Designing an antibody against a ClpX-type ZB domain-containing protein

The target is a ClpX-type ZB domain-containing protein, with this sequence: MIKLIKNSELKKTITYQFYGIRCNCCNSTNNVNVLEIRAENSSGGTIIDICDKCLIELKEQIEKLGGDE

The starting antibody Fv, numbered sequentially along each chain, is: VH: DVQLKQSGSSLVQPSQSLSVTCTVSGFSLTDYFVHWVRQSPGKGLEWLGVIFTNGGTLYNAAFISRLSITKDNSKSQVFFKMNSLQARDTAIYYCARNIGADRLLITMAYWGQGTSVTVSS VL: DIQVTQTPSSLSASLGGKVTITCKTSQDIEKELAWYQHKPGKGPRLLIHYASFLQPGIPSRFSGSGSGRDYSFSISNLEPEDIATYYCLQEYDEYTFGGGTKLEIK

Predicted complex (target, then binder):
Amino acid sequence: MIKLIKNSELKKTITYQFYGIRCNCCNSTNNVNVLEIRAENSSGGTIIDICDKCLIELKEQIEKLGGDE
Amino acid sequence: DVQLKQSGSSLVQPSQSLSVTCTVSGFSLTDYFVHWVRQSPGKGLEWLGVIFTNGGTLYNAAFISRLSITKDNSKSQVFFKMNSLQARDTAIYYCARNIGADRLLITMAYWGQGTSVTVSS
Amino acid sequence: DIQVTQTPSSLSASLGGKVTITCKTSQDIEKELAWYQHKPGKGPRLLIHYASFLQPGIPSRFSGSGSGRDYSFSISNLEPEDIATYYCLQEYDEYTFGGGTKLEIK
Repeated sequence: MIKLIKNSELKKTITYQFYGIRCNCCNSTNNVNVLEIRAENSSGGTIIDICDKCLIELKEQIEKLGGDE
Repeated sequence: DVQLKQSGSSLVQPSQSLSVTCTVSGFSLTDYFVHWVRQSPGKGLEWLGVIFTNGGTLYNAAFISRLSITKDNSKSQVFFKMNSLQARDTAIYYCARNIGADRLLITMAYWGQGTSVTVSS
Repeated sequence: DIQVTQTPSSLSASLGGKVTITCKTSQDIEKELAWYQHKPGKGPRLLIHYASFLQPGIPSRFSGSGSGRDYSFSISNLEPEDIATYYCLQEYDEYTFGGGTKLEIK
């Protein structure tokens, strides 16, 4: 399961209490979103803080791999 | 080998403070967070609070005014302090670690042996 | 504040039988619910987390299901060792235990 949560939609739950604060890539505190990657065969996974600007870079890298557009 | 070893049982007088130390081994407090839970004869299990890997805390709202959880990562110790104890605070107090280093594995899975606390009048 | 209503408060069942315990929450908790077994003189034992994931070493006769605000826990092929009090725990916002279900086997 992959979930992208905008900072404005991020709930203050136990899971997300200390996320959406500082971008893991550029250390920006502006518009920091949460990318959650949860393992299919367990409840574990990875959570990444990523700002809007770094999300655009991720989209560009994905497009380079798949040749989309 | 995951272990959580708690300081011993105590008899506390009303209005005094409780301090319990949870000493952990087999894992690092920089990778796992530790909860505190109590079991009282009349109420069953009650969650009291948690200290996260970065030292941030979250407390049960009913206890927030008299509860403090801190830790020393280098000593592998978590410190629980509760003030202003009354007879209803008589319980067995537990520390507990979450399942795994993966931050989505939040559930309490590994428990200390318990610290019996009696509040006498 | 998320309220958890666990039913029933007690159960009596026969060996080899099946029991089901339910927990209802005051809001959607997105499967952030666990089930514990608690025996006198011992600390709680985690059975199931994230509504349905069985912990390593727990027999498959224990099961959990549910989503949203409605969660169920079942034990099939009841054994004498299953005599205990069972608790659900919501983990979505703070941690709230259900009131518990005392299981007796006759």

All structures and binding effects here come from computation, and none has been measured.

The first candidate makes three swaps in the light-chain CDR3 loop: Y92V, D93Y and E94F. Set against the starting sequence, its predicted binding is weaker. The swaps trade two acidic side chains for aromatic rings and shrink a tyrosine. Neither antibody settles into a reliable position on the target, so contacts cannot explain the difference. The starting sequence remains the parent sequence, the best design so far and the base for further swaps.

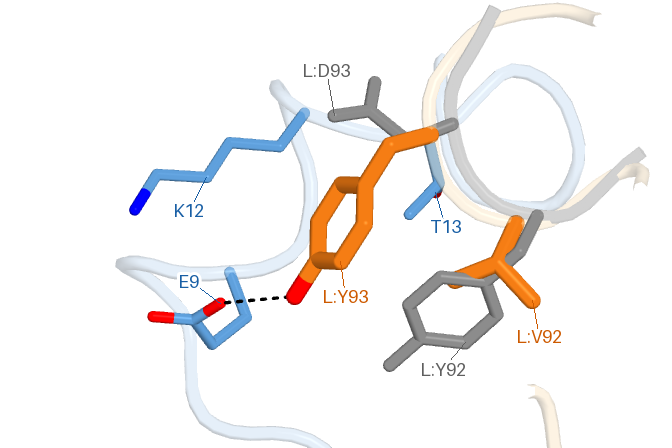
Light-chain Y92V and D93Y near target E9, K12 and T13, with the old binder laid onto the new pose; in the close-ups, old side chains are gray, new ones orange and target residues blue. In every panel, a dashed line is a polar contact in that particular model; the text follows the consensus of the predictions, so the two can differ.

Next come heavy-chain N54Y in CDR2 and L105G in CDR3, with light-chain Y92E. This candidate is predicted to bind less well than the parent sequence. It adds a ring to one loop, strips a side chain from another and puts a charge in a third, but again there is no trustworthy pose to interpret.

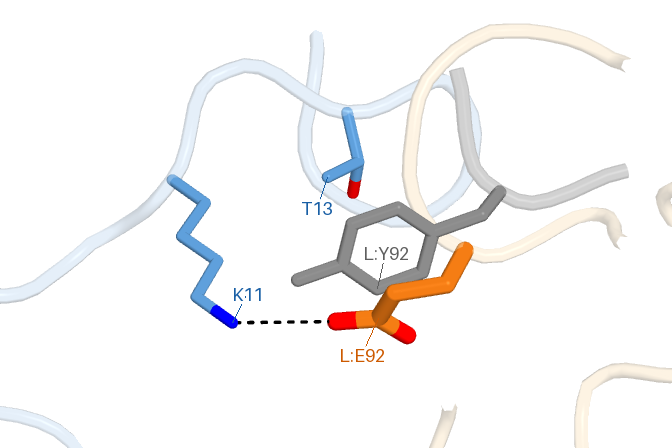
Light-chain Y92E with target K11 and T13.

With heavy-chain G56N in CDR2 and I99P in CDR3, modeling suggests a large gain in affinity. The antibody now has a credible pose, in which the new N56 brushes target F18 and P99 makes no lasting contact. So little contact hardly explains the gain. Removing a glycine and adding a proline both restrict the backbone, so the swaps may help by shaping the loops. Both go into the parent sequence.

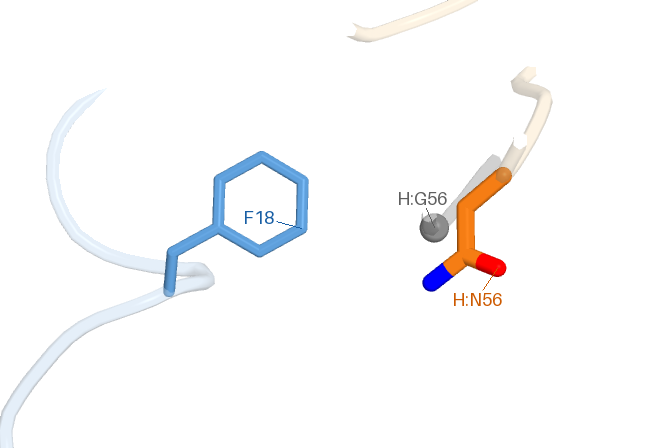
Heavy-chain G56N with target F18.

Heavy-chain F52W, in CDR2, is paired with light-chain E94L. This binder is predicted to bind about as strongly as the parent sequence. Heavy-chain F52 rests against target Q17 and F18, and the larger tryptophan also reaches target I14. However, heavy-chain N54 loses its packing against target F18, which may offset the benefit. Light-chain position 94 only grazes target I14 with either side chain. Neither swap is kept.

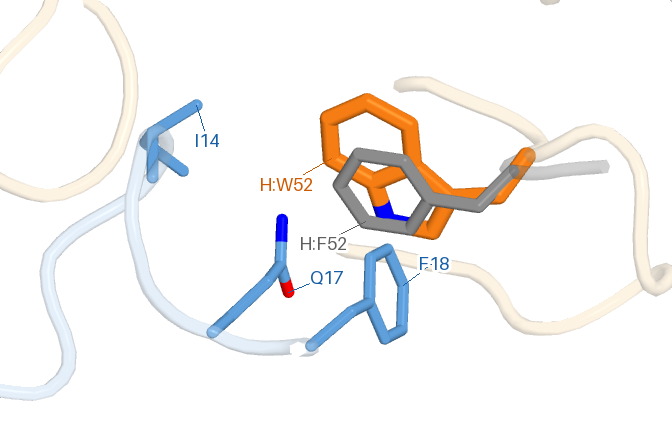
Heavy-chain F52W with target I14, Q17 and F18.

Another candidate combines heavy-chain F52W with R103Q in heavy-chain CDR3. Compared with the parent sequence, its computed binding is stronger. The tryptophan makes the same trade as before. Heavy-chain R103 lies against target Y19, while glutamine keeps that contact, adds packing on target I47 and hydrogen bonds to the I47 backbone. A shorter, neutral amide seems well suited to the exposed backbone of this strand. Since F52W brought no net gain in the previous pairing, R103Q is the likelier contributor, though it is not tested alone. Both are carried forward.

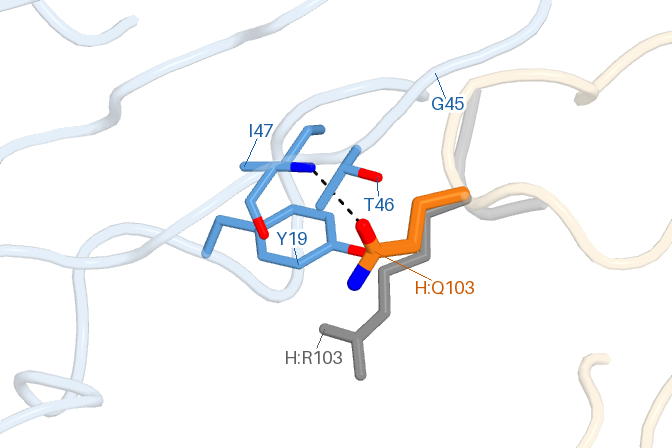
Heavy-chain R103Q with target Y19, G45, T46 and I47.

Heavy-chain D31S in CDR1 and L58N in CDR2 are tried with light-chain E94L. Binding is expected to be better than that of the parent sequence. Heavy-chain L58 only skims target I14, whereas asparagine hydrogen bonds to target Q17, one amide pairing with another. Heavy-chain position 31 has no stable contact before or after, and light-chain position 94 stays peripheral. Elsewhere, heavy-chain N56 now packs against target F18, and heavy-chain Q103 gains a backbone-to-backbone hydrogen bond with target G45. The new bonds plausibly help, but the credit belongs to the group, and all three swaps join the parent sequence.

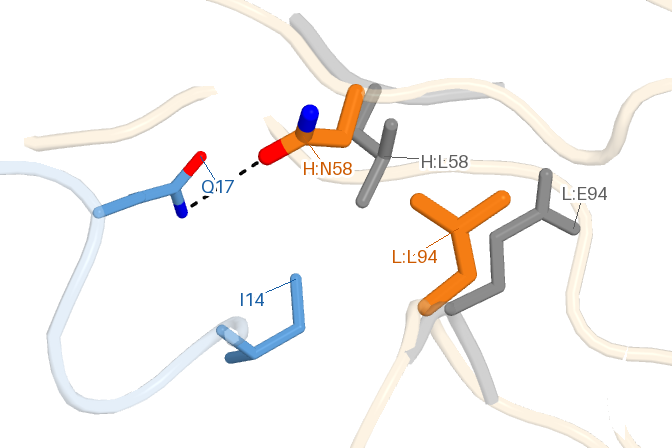
Heavy-chain L58N and light-chain E94L with target I14 and Q17.

Upon heavy-chain N54M and light-chain Y92K, the modeled binder loses affinity. Methionine gives up the faint contact of heavy-chain N54 with target F18. The lysine preserves what light-chain Y92 does, packing on target T13 and bonding backbone to backbone with target I14, but it brings a positive charge close to target K11. Repulsion may contribute to the loss, and the parent sequence stands.

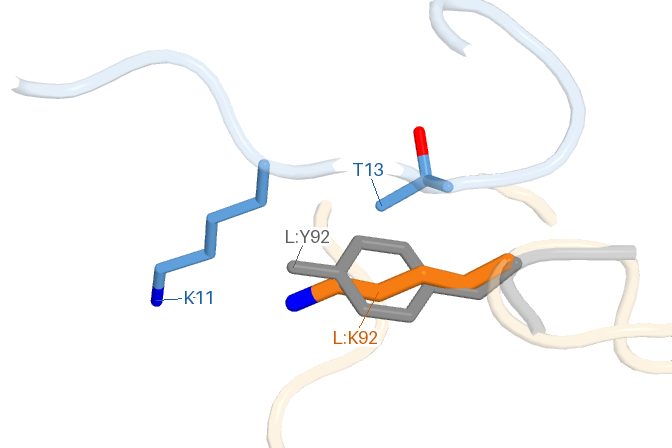
Light-chain Y92K with target K11 and T13.

The following candidate carries heavy-chain L104M in CDR3, with light-chain E32R in CDR1 and Y50K in CDR2. It is expected to bind far more weakly than the parent sequence. Methionine covers the same patch as heavy-chain L104: target E36, R38, G44, G45 and I47. The light chain changes more. Its residue 32 shifts a hydrogen bond from target T15 to target Y16. Its Y50 packs against target M1 and R38 and hydrogen bonds to target K3, and lysine exchanges all of that for contacts with target S43 and a like charge beside R38. Heavy-chain CDR3 also gains and loses some packing. Adding positive charge near a basic patch is a plausible culprit, and the swaps are dropped.

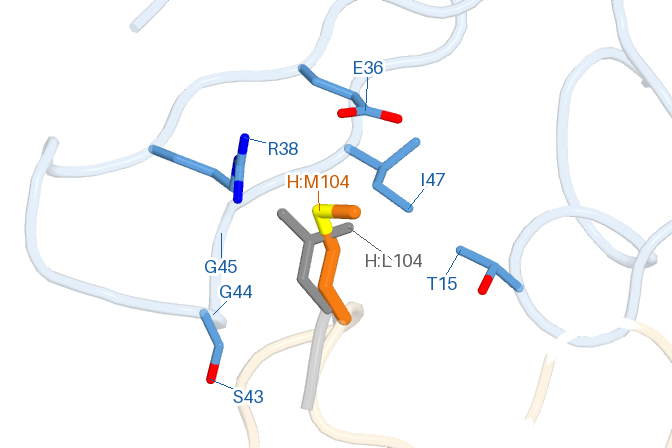
Heavy-chain L104M with target T15, E36, R38, S43, G44, G45 and I47.

Light-chain E30L in CDR1 and Y95R in CDR3 are set against the parent sequence, and predicted binding is far inferior. In the parent sequence, light-chain E30 forms a salt bridge with target K11, and light-chain Y95 leans on target I14. Leucine cannot pair with a charge, and arginine is a less natural neighbor for isoleucine than a ring is. The candidate has no dependable pose, so either mismatch could be responsible.

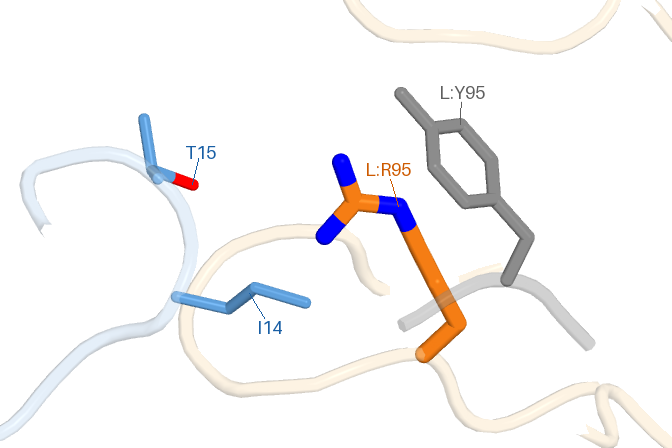
Light-chain Y95R with target I14 and T15.

For heavy-chain L104I with light-chain Y92D and D93E, computed binding is much worse than that of the parent sequence. All three positions keep their contacts, and light-chain E32 even gains a salt bridge to target R38. But heavy-chain Q103 loses both its packing and its hydrogen bond with target Y19, and heavy-chain D102 stops packing on target G44. Isoleucine branches closer to the backbone than leucine and may disturb these neighbors, though the light-chain swaps could also be at fault.

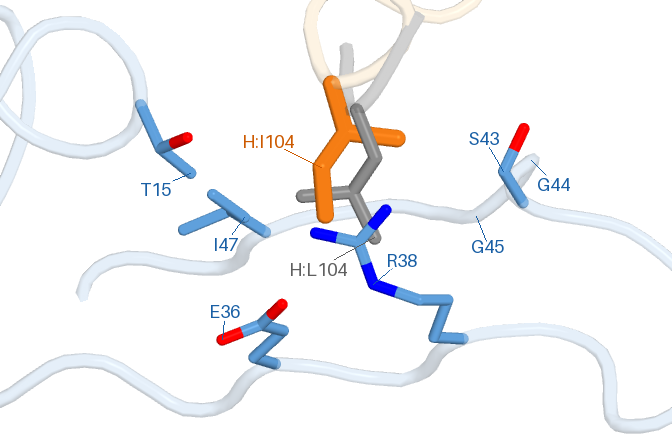
Heavy-chain L104I with target T15, E36, R38, S43, G44, G45 and I47.

Modeling suggests that heavy-chain Q103L with light-chain F53L and L94F costs a great deal of affinity. No convincing pose remains. Leucine cannot make the side-chain hydrogen bonds that heavy-chain Q103 offers target Y19 and the I47 backbone. Light-chain F53, in CDR2, lies along the target loop from E40 to S43, where leucine would offer a smaller, less flat surface. Both look more consequential than light-chain position 94, at the edge of the interface.

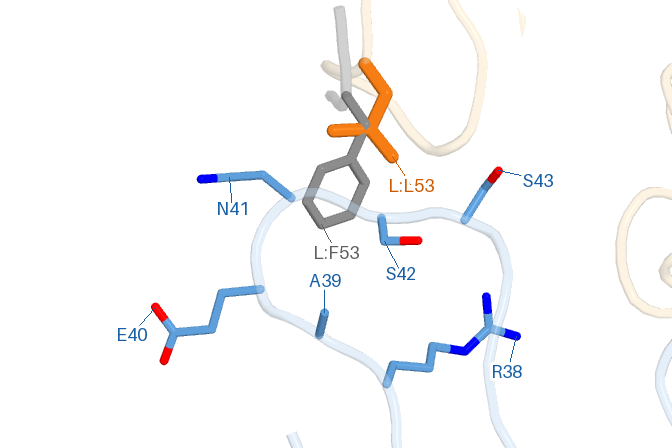
Light-chain F53L with target R38, A39, E40, N41, S42 and S43.

Heavy-chain N54R and D102N give a binder that is predicted to bind more weakly than the parent sequence. Arginine, like methionine earlier, loses the slight touch on target F18. In CDR3, asparagine keeps the aspartate's packing on target G44 and its hydrogen bond to the G45 backbone, and adds packing on G45. Next door, though, heavy-chain Q103 loses its own backbone bond to target G45. Even a similar side chain may shift this loop, although the two swaps cannot be separated.

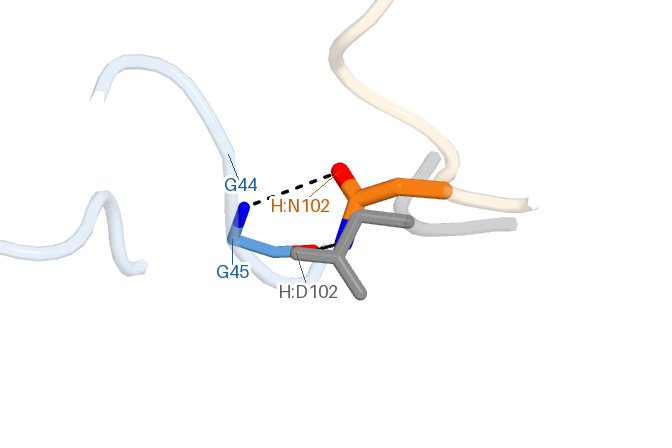
Heavy-chain D102N with target G44 and G45.

Three phenylalanines come in together: heavy-chain I106F in CDR3, and light-chain Y50F and Y92F. Against the parent sequence, computed binding is far poorer, and the pose becomes uncertain. Heavy-chain I106 packs against target I14, where a ring may be too bulky. Both tyrosines lose their hydroxyls, which for light-chain Y50 presumably removes the hydrogen bond to target K3. Which change matters most is unresolved.

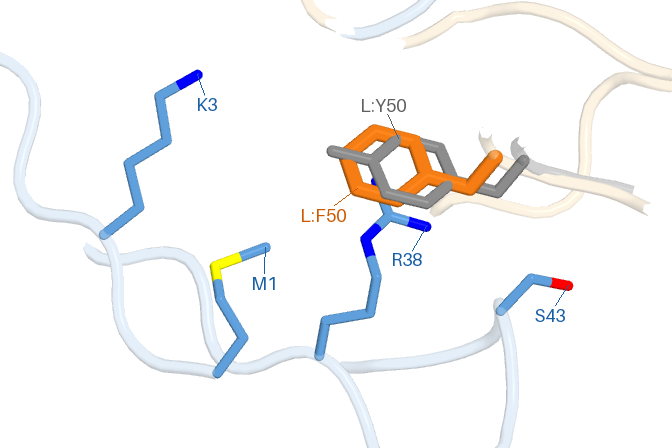
Light-chain Y50F with target M1, K3, R38 and S43.

Heavy-chain W52F and Q103R restore two starting residues. Binding is predicted to be far worse than that of the parent sequence. Phenylalanine no longer reaches target I14. Arginine still packs on target Y19 and I47, but loses the contact with T46 and the hydrogen bonds to Y19, G45 and I47. A little extra packing between heavy-chain D102 and target G45 does not appear to compensate. This supports keeping tryptophan and glutamine as a pair.

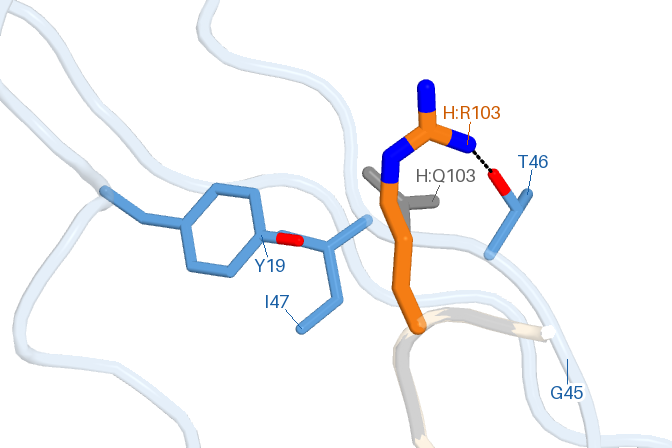
Heavy-chain Q103R with target Y19, G45, T46 and I47.

With heavy-chain Q103L and L105Q plus light-chain F53T, the modeled affinity falls sharply. No well-defined pose survives. Besides losing the amide at heavy-chain position 103, the candidate alters two residues that hold the same target loop: heavy-chain L105 against S43 and G44, and light-chain F53 against E40 to S43. That loop is polar, yet it may be better served by broad packing surfaces than by these polar replacements.

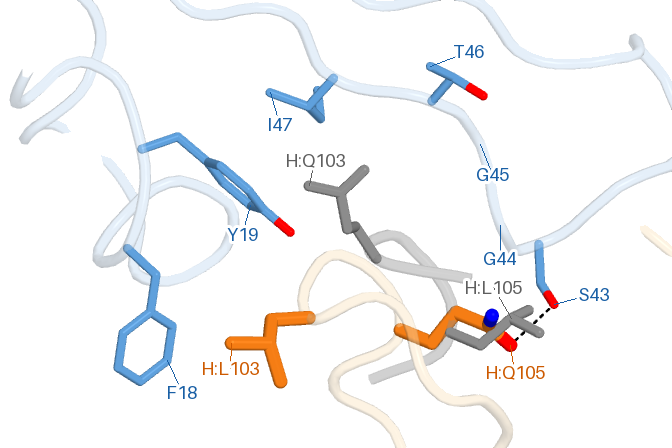
Heavy-chain Q103L and L105Q with target F18, Y19, S43, G44, G45, T46 and I47.

Light-chain F53L is then combined with Q55L, also in light-chain CDR2. This binder is expected to bind much more weakly than the parent sequence. It too lacks a reliable pose, this time with heavy-chain Q103 intact. Light-chain Q55 only grazes target S43, so the loss of the ring along the target loop is the stronger suspect. Every candidate that replaces light-chain F53 fares badly, though always alongside other swaps.

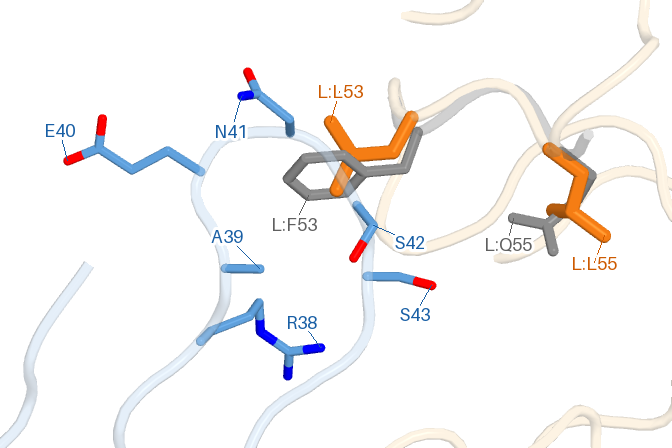
Light-chain F53L and Q55L with target R38, A39, E40, N41, S42 and S43, with the variant laid onto the parent sequence's pose.

Heavy-chain D102L and light-chain L94M are compared with the parent sequence, and predicted binding is far weaker. Methionine skims target I14 just as leucine does. At heavy-chain position 102, leucine still packs on target G44 but loses the hydrogen bond to the G45 backbone. Glycines leave their backbone exposed, and covering it without offering a polar partner is a likely cause of the loss.

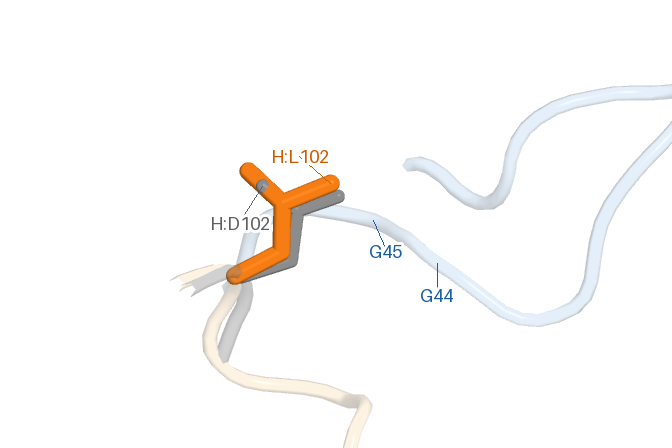
Heavy-chain D102L with target G44 and G45.

The best design overall carries heavy-chain D31S, F52W, G56N, L58N, I99P and R103Q, with light-chain E94L. It has a confidently modeled interface and is predicted to bind far better than the start: VH: DVQLKQSGSSLVQPSQSLSVTCTVSGFSLTSYFVHWVRQSPGKGLEWLGVIWTNGNTNYNAAFISRLSITKDNSKSQVFFKMNSLQARDTAIYYCARNPGADQLLITMAYWGQGTSVTVSS VL: DIQVTQTPSSLSASLGGKVTITCKTSQDIEKELAWYQHKPGKGPRLLIHYASFLQPGIPSRFSGSGSGRDYSFSISNLEPEDIATYYCLQEYDLYTFGGGTKLEIK

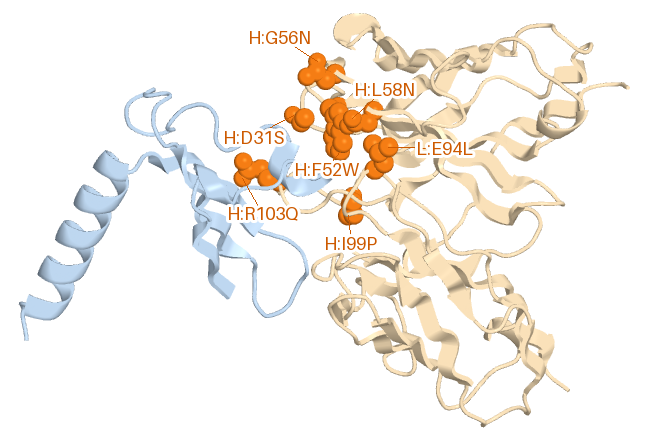
The final complex, with the target in pale blue, the binder in pale orange and side chains that differ from the start as orange spheres.

The predictions favor a heavy-chain CDR3 that pairs with the target's backbone around G45 to I47. That means aspartate at 102 and glutamine at 103 for hydrogen bonds, followed by L104, L105 and I106 for packing. Around target I14, Q17 and F18, they favor a large ring at heavy-chain 52 and small amides at 56 and 58, with heavy-chain P99 perhaps helping to shape the binder. On the light chain, they favor aromatic residues: Y50 against target M1, K3 and R38, F53 along the E40 to S43 loop, and Y92 and Y95 by T13 and I14. Light-chain E30 and E32 supply partners for target K11 and T15, and light-chain H49 bonds to target S43.

The changes to avoid, bearing in mind that each was modeled alongside others, are positive charge near target K11 or R38, leucine in place of the hydrogen-bonding residues at heavy-chain 102 and 103, and loss of the ring at light-chain 53.